The binder covers a surface of oxidized purine nucleoside triphosphate hydrolase, from Candidatus Campbellbacteria, made up of a helix, the strand-like loop after it, a short helical turn and nearby loops.

Target: MDENETFVEGVCCFFNCGFKTILAKKTRKIGAGLWNGYGGKKEGDETPEETCIRELYTEAGVWIIPKHLKKVGEIYFHNMKNGRTVFTFKVHIFFVIQWGGEVTESEEMATPTEFLKDNLPYDEMMPADAEWLPFIMRGEKIVAHVFQDIENNIKTGATIVETVESFEKAC

Starting design, a 78-residue minibinder with two helices: MTEEERERAIRKFLAALRKFVRQNRDALEFLERQLEENRRNGEEDEDEEVLRAVDIMLRVSVRQLRRALRTVRRELRQ

A model of the two together, with the target as the first chain:
């Protein structure tokens, strides 16, 4: 890892509805107009699970406690410029296996919609999602590395996916 | 600013305030349900986790309401 590389940490959550999940259209920032799971950057000294609590409440209007989350991935999005990593966004991936309330539209996440896990709308999702999400949706736990252009998020290298049994406590 | 525009801005804030009240009522019901489940299952040691989650949710709801209030105040000054 480049010692000068900036690390940003966040979460992305997918509702577990059996054979389906719920995605919503992001309304602003990177990925606006595309289908995505629910999440965002960590704030302060939050744990990843605490970030999920805040983001799910804010973006989907649902309530959870940490035991309602199942960690299924760690995705390192390396944002590249001129052949060098400018910053890496480490995203902890969770399934939400239980929740209170009903998923509702928010300012940041529009049109919550159910999709079959084996038929996600990859053509309307972030470019690399098709390379790691299928593993997650089949029930595998993964660590993945995505290499993408910092300006347009087009892939700049091959995505690396490794199936794992567990995640380190630091996550 | 027309009187109609002013009334619309205030109604928008009142809707945000009603949402805040509803969110807190729903959070109370969720809290009660989770604490009861912990007692029924002999898992009272997990009550702190529930309270931490409620703390996070309350901070979000207050932040959202304050943002809505700042917005309507700004609009009314125009």
């Amino acid at each position: 890892m480049d010692e000068n590389e900036t690390f940003v940490e966040g979460v992305c959550c997918f509702f577990n509805c059996g054979f389906k999940t719920i995605l919503a259209k992001k309304t602003r920032k990177i990925g606006a107009g595309l289908w995505n799971g629910y999440g965002g950057k960590k704030e302060g000294d939050e744990t990843p699970e605490e970030t999920c609590i805040r983001e799910l409440y804010t973006e989907a209007g649902v309530w959870i406690i940490p035991k309602h989350l199942k960690k299924v991935g760690e995705i390192y999005f390396h944002n590249m410029k001129n052949g060098r990593t400018v910053f890496t966004f480490k995203v902890h991936i969770f399934f939400v296996i239980q929740w209170g309330g009903e998923v509702t539209e928010s300012e940041e996440m529009a049109t919550p919609t159910e999709f079959l896990k084996d038929n996600l709308p990859y053509d309307e999702m972030m470019p690399a999602d098709a390379e790691w999400l299928p593993f997650i949706m089949r029930g595998e736990k993964i660590v993945a590395h995505v290499f993408q252009d910092i300006e347009n998020n087009i892939k700049t290298g091959a995505t690396i996916v490794e199936t794992v049994e567990s995640f380190e406590k630091a996550c | 600013m027309t009187e109609e525009e002013r009334e619309r801005a205030i109604r928008k804030f009142l809707a945000a305030l009603r949402k805040f009240v509803r969110q807190n009522r729903d959070a109370l019901e969720f809290l009660e349900r989770q604490l009861e489940e912990n007692r029924r299952n002999g898992e009272e040691d997990e009550d702190e986790e529930v309270l931490r989650a409620v703390d996070i949710m309350l901070r979000v709801s207050v932040r959202q309401l304050r943002r809505a209030l700042r917005t309507v105040r700004r609009e009314l000054r125009q």

Every structure here is predicted, and every outcome is inferred from those predictions without measurement. Each mutant is compared with the template, the best design so far. Mutations always refer to the binder.

## Mutant 1

What follows from Asp26Ser, Glu37Asp, Arg52Glu and Ala53Leu? Asp26 touches target Trp63, Arg52 pairs with target Glu50, Ala53 meets target Ile53, and Glu37 has no steady partner.

Result: Predicted affinity falls sharply, and no reliable bound arrangement emerges. Glu52 may repel target Glu50, and leucine may crowd the interface.

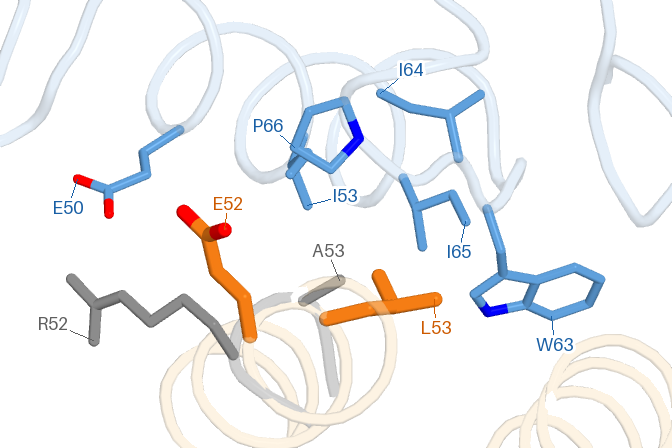
Ala53Leu and Arg52Glu near target Glu50 and Ile53, with old side chains gray, new ones orange and target residues blue. Only one of the repeated predictions is pictured each time, with dashes for its possible hydrogen bonds; only those that persist from model to model count as bonds in the text.

## Mutant 2

How do Asp26Tyr, Ala27Trp, Phe30Thr and Met57Val fare? All four original residues reach target Trp63, Ala27 only faintly. Phe30 also covers target Ile64, Ile65, His68 and Gly100, and Met57 meets target Tyr57.

Result: The mutant comes out behind in the prediction. Trp27 reaches target Tyr57 and Trp63, but Tyr26 loses contact and Thr30 keeps only Trp63, probably leaving that patch underfilled.

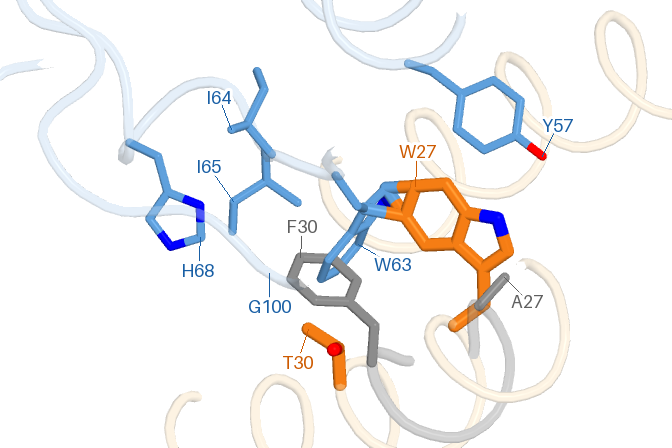
Phe30Thr and Ala27Trp beside target Tyr57, Trp63 and Ile65.

## Mutant 3

What about Gln23Asn with Phe30Trp? Gln23 rests against target Tyr57, and Phe30 spans the patch around target Trp63.

Result: The modelled interface improves, and this becomes the template. Trp30 keeps phenylalanine's partners, while Asn23 grazes target Tyr57 and Trp63. Binder Asn38 gains a hydrogen bond to target Lys67, and Ser61 meets target Tyr57. The larger ring may fill the patch better, though neither mutation is tested alone.

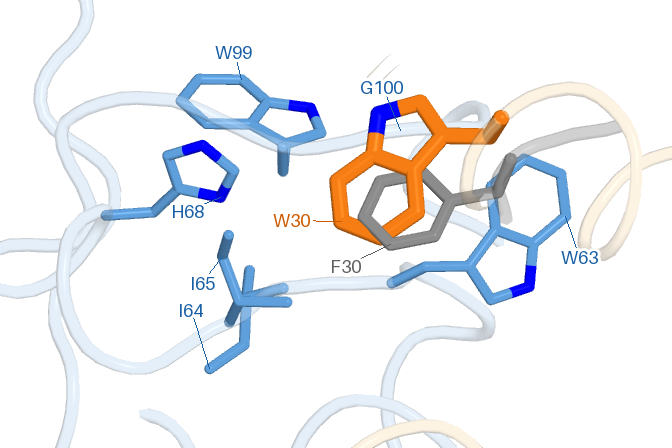
Phe30Trp among target Trp63, Ile64, Ile65, His68 and Gly100.

## Mutant 4

What do Asn38His, Ala53Ser, Met57Gly and Val60Gly do? Asn38 bonds to target Lys67, while the others line the target's Ile53, Arg54, Tyr57 and Trp63.

Result: The modelled interface deteriorates badly. His38 loses the hydrogen bond, and both glycines hardly reach the target. Glycine likely removes packing and destabilizes the second helix.

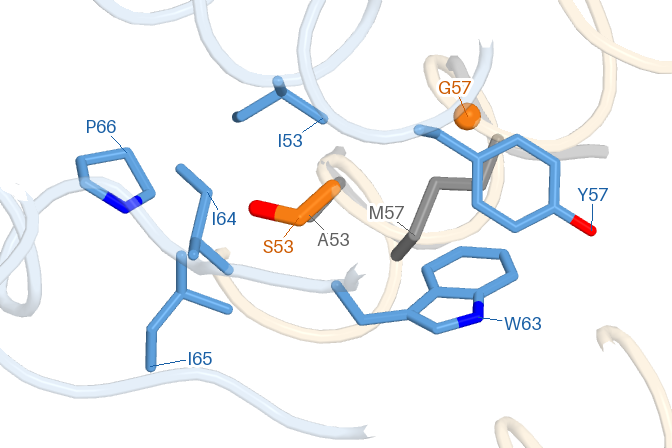
Ala53Ser and Met57Gly facing target Ile53, Tyr57 and Trp63.

## Mutant 5

How does Ala53Ser fare with Ser61Met? Ala53 lies against target Ile53, and Ser61 against target Tyr57.

Result: Predicted affinity falls. Ser53 adds target Ile65 and a hydrogen bond to the backbone of target Ile64, while Met61 keeps Tyr57. Burying a hydroxyl among isoleucines may cost more than the bond returns.

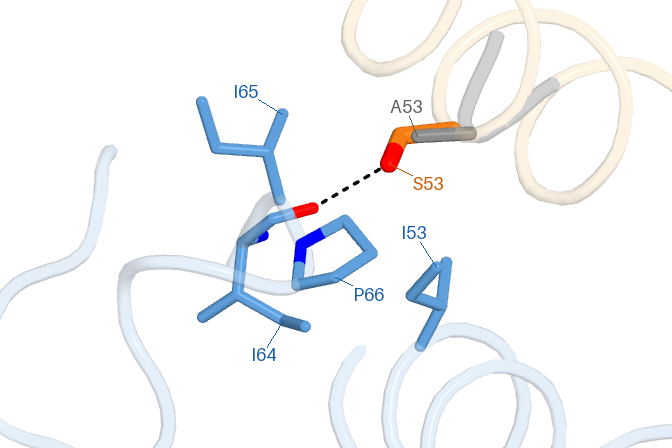
Ala53Ser near target Ile53, Ile64 and Ile65.

## Mutant 6

Do Glu3Pro and Glu5Ala matter? Both glutamates sit at the start of the first helix, without steady target contact.

Result: The prediction is essentially unchanged. The replacements also stay clear of the target, which probably explains it.

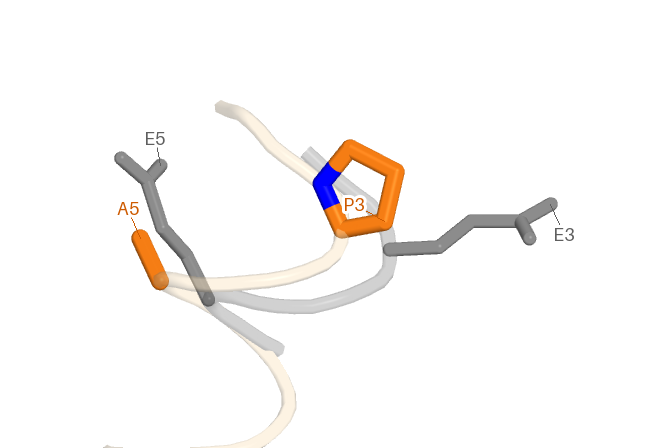
Glu3Pro and Glu5Ala, with no target residue close enough to draw.

## Mutant 7

What comes of Asn23Gln, Trp30Gln, Glu46Asp and Glu49Gln? Asn23 grazes target Tyr57, Trp30 covers the target's Trp63 patch, Glu46 pairs with target Lys67, and Glu49 touches target Pro66.

Result: This mutant finishes behind in the prediction. Asp46 keeps the salt bridge and Gln49 bonds to the backbone of target Lys67, but Gln30 loses target Ile64, Ile65 and His68. The missing ring is a likely cause.

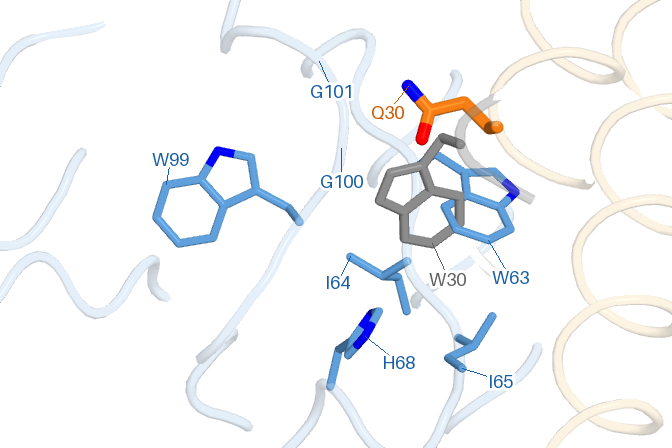
Trp30Gln beside target Trp63, Ile65, His68 and Gly100.

## Mutant 8

What happens with Asn23Asp and Arg52Met? Asn23 skims target Tyr57 and Trp63, and Arg52 forms a salt bridge with target Glu50.

Result: Predicted affinity holds about level, and the template stays. Asp23 remains peripheral, while Met52 lies against target Glu50, Ile53 and Pro66. Nonpolar packing may offset the lost bridge.

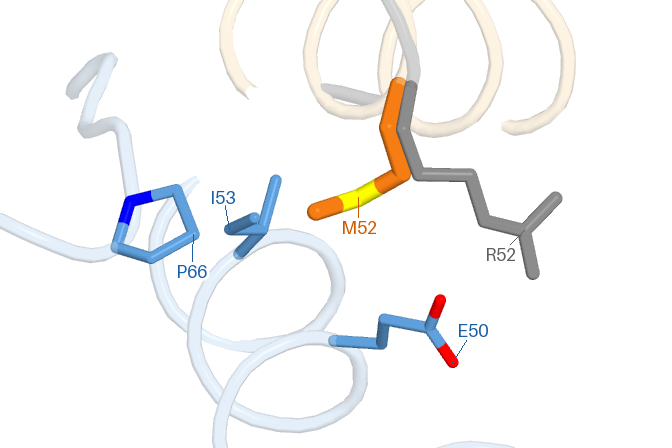
Arg52Met near target Glu50, Ile53 and Pro66.

## Mutant 9

How do Glu49Leu and Val60Trp compare? Glu49 touches target Pro66, and Val60 meets target Arg54 and Tyr57.

Result: The modelled interface deteriorates. Leu49 only brushes Pro66, and Trp60 trades target Arg54 for Thr58. Added hydrophobic surface apparently fits poorly at one or both sites.

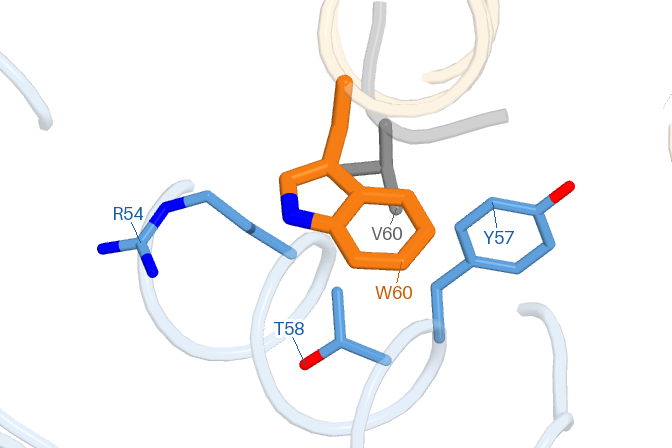
Val60Trp by target Arg54, Tyr57 and Thr58.

## Mutant 10

What is the effect of Arg18Ala, Phe20His, Met57Val and Val60Arg? Arg18 and Phe20 lack steady partners, Met57 contacts target Tyr57 and Trp63, and Val60 meets target Arg54 and Tyr57.

Result: The mutant roughly ties the template in the prediction. Val57 keeps both aromatic partners. Arg60 pairs with target Glu43 but approaches the positive target Arg54, effects that may cancel.

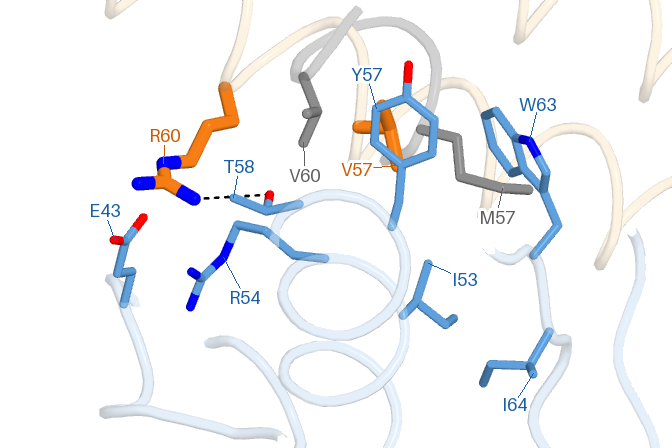
Met57Val and Val60Arg near target Glu43, Arg54, Tyr57 and Trp63.

## Mutant 11

What about Ile56Val with Ser61Lys? Ile56 nestles against target Glu50, Ile53 and Arg54, and Ser61 touches target Tyr57.

Result: Predicted affinity falls. Both replacements keep their partners, so the contacts offer no clear explanation; valine may fill the space less completely.

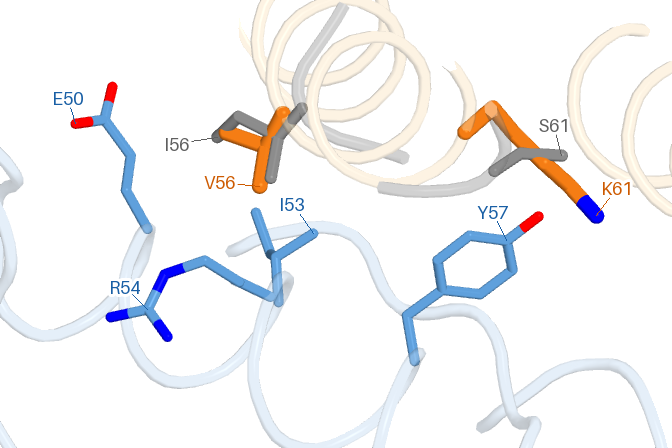
Ile56Val and Ser61Lys along target Glu50, Ile53, Arg54 and Tyr57.

## Mutant 12

How do Asn23Asp, Ala27Arg, Met57Phe and Ser61Lys fare? All four original residues border the target's Tyr57 and Trp63 pair.

Result: The prediction puts this mutant behind. Arg27 hydrogen-bonds to target Tyr57 and Phe57 adds target Ile53, but Lys61 hardly reaches Tyr57. Several larger side chains may crowd this area.

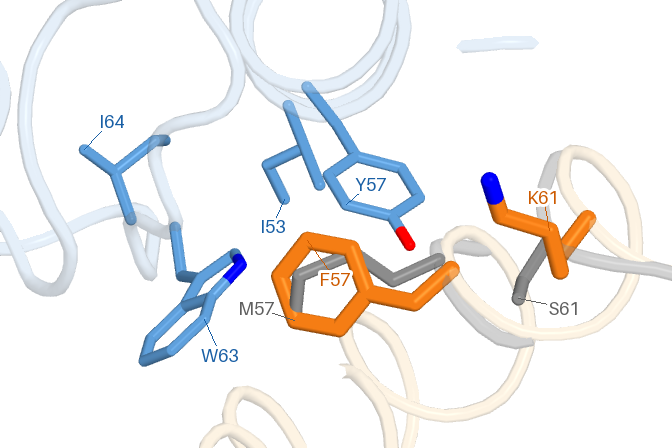
Met57Phe and Ser61Lys around target Ile53, Tyr57 and Trp63.

## Mutant 13

What follows from Trp30Arg, Glu49Ile, Ala53Met and Arg63Glu? Trp30 covers the target's Trp63 patch, Glu49 meets target Pro66, Ala53 meets target Ile53, and Arg63 has no steady partner in this template.

Result: Predicted affinity drops steeply. Arg30 retains only target Trp63. Met53 reaches more residues, yet binder Val50 loses target Ile65 and Asn38 loses its hydrogen bond, suggesting that the extra bulk displaces neighbors.

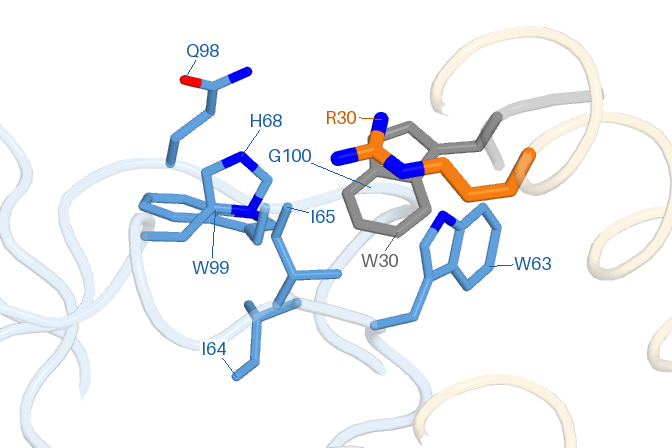
Trp30Arg near target Trp63, Ile64, Ile65 and His68.

## Mutant 14

What do Trp30Ile, Glu49Met, Arg52Tyr and Ala53His do? The original residues contact the target's Trp63 patch, Pro66, Glu50 and Ile53, respectively.

Result: The mutant comes out far behind in the prediction, with no dependable placement on the target. Losing the ring at 30 while enlarging 53 could spoil the fit, but no contacts are available to check this.

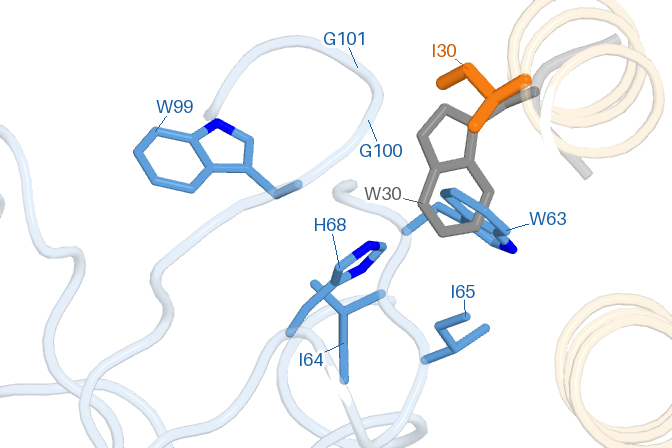
Trp30Ile with target Trp63, Ile65 and His68.

## Mutant 15

What happens with Glu49Lys and Met57Ala? Glu49 rests on target Pro66, and Met57 on target Tyr57 and Trp63.

Result: The modelled interface deteriorates severely. Lys49 only grazes target Ile65 and Pro66, and binder Glu46 loses its bridge to target Lys67. Ala57 keeps both partners but probably underfills the space, while the new lysine may repel Lys67.

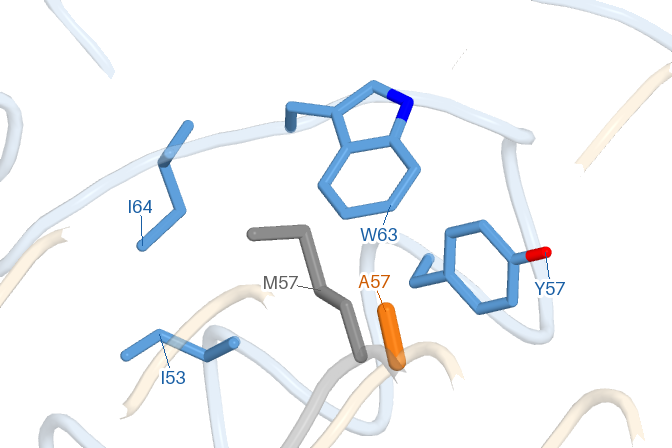
Met57Ala beside target Tyr57 and Trp63.

## Mutant 16

How do Gln34Leu and Met57Val compare? Gln34 touches target Ile65 and hydrogen-bonds to target His68, while Met57 meets target Tyr57 and Trp63.

Result: Predicted affinity barely moves, so the template stays. Leu34 lies against Ile65 and His68, and Val57 keeps both aromatics. Nonpolar contact may compensate for lost polar bonds, including some to target Lys67.

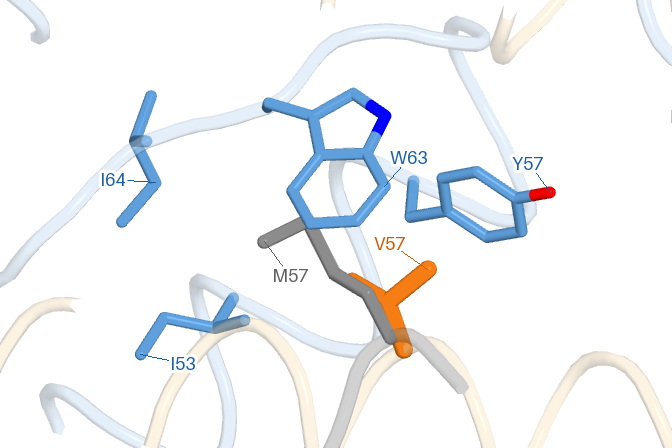
Met57Val facing target Tyr57 and Trp63.

## Mutant 17

What comes of Asn23Leu and Ile56Val? Asn23 skims target Tyr57 and Trp63, and Ile56 sits against target Glu50, Ile53 and Arg54.

Result: The modelled interface deteriorates. Leu23 only brushes Tyr57, and Val56 keeps its partners. The mutation shared with mutant 11 hints that isoleucine's extra carbon matters.

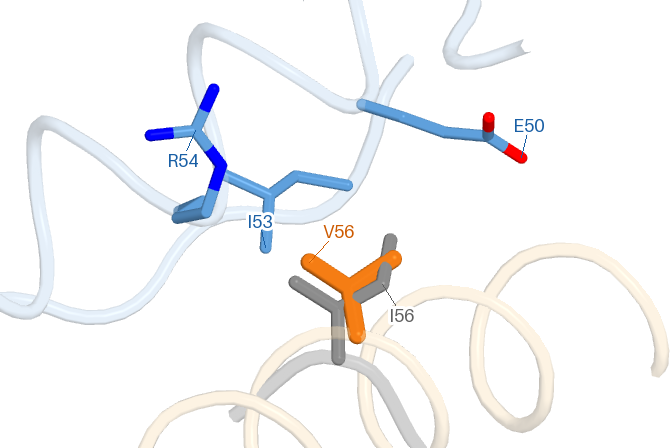
Ile56Val against target Glu50, Ile53 and Arg54.

## Mutant 18

What is the effect of Asp26Glu, Val54Ala, Val60Glu and Gln64Met? Asp26 touches target Trp63, Val54 has no steady partner, Val60 meets target Arg54 and Tyr57, and Gln64 grazes target Tyr57 and Thr58.

Result: The mutant comes out ahead in the prediction and becomes the template. Glu26 keeps Trp63, Met64 settles against Tyr57, and Glu60 adds Thr58, although it nears the negative target Glu43. Fuller coverage around Tyr57 may be responsible, but no mutation is isolated.

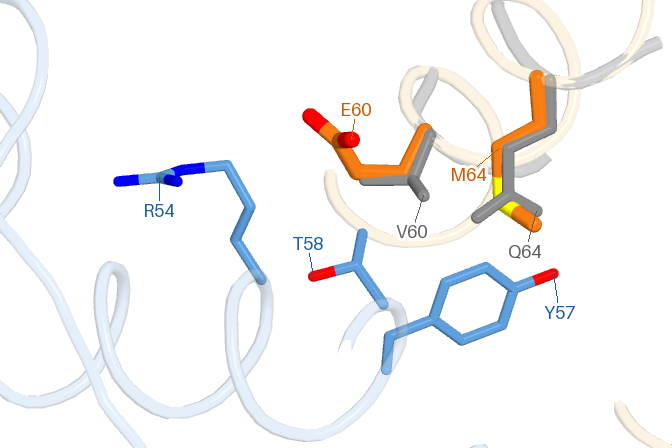
Val60Glu and Gln64Met by target Arg54, Tyr57 and Thr58.

## What the predictions favor

Mutant 18 is the best design overall, carrying Gln23Asn, Asp26Glu, Phe30Trp, Val54Ala, Val60Glu and Gln64Met.

Final design: MTEEERERAIRKFLAALRKFVRNNREALEWLERQLEENRRNGEEDEDEEVLRAADIMLRESVRMLRRALRTVRRELRQ

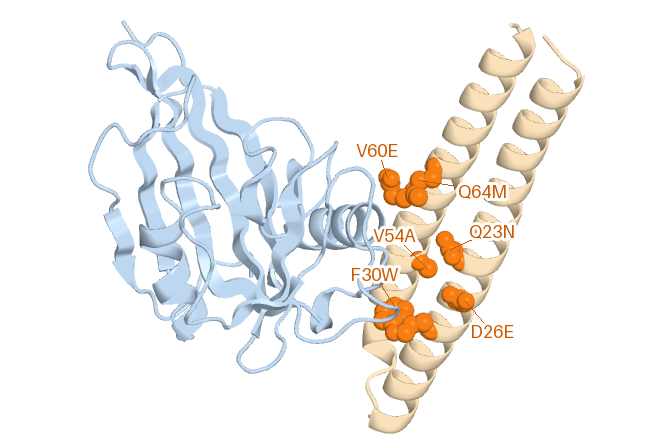
The final complex, with the target pale blue, the binder pale orange and side chains changed from the start as orange spheres.

The predictions favor a large aromatic at binder position 30, covering target Trp63, Ile64, Ile65, His68 and Gly100. Along the second helix they favor alanine at 53 against target Ile53, isoleucine at 56, and methionine or valine at 57 against target Tyr57 and Trp63. Glu60, a small Ser61 and Met64 complete the coverage of target Tyr57.

At the rim, the best design keeps Glu49 by target Pro66 and surrounds target Lys67 with binder Asn38, Glu43 and Glu46. Position 52 accepts arginine or methionine beside target Glu50.

Since mutations come in groups, the warnings are tentative: avoid nonaromatic residues at 30, bulky or polar ones at 53, glycine or alanine at 57, long side chains at 61, and replacing Glu49 or shortening Ile56.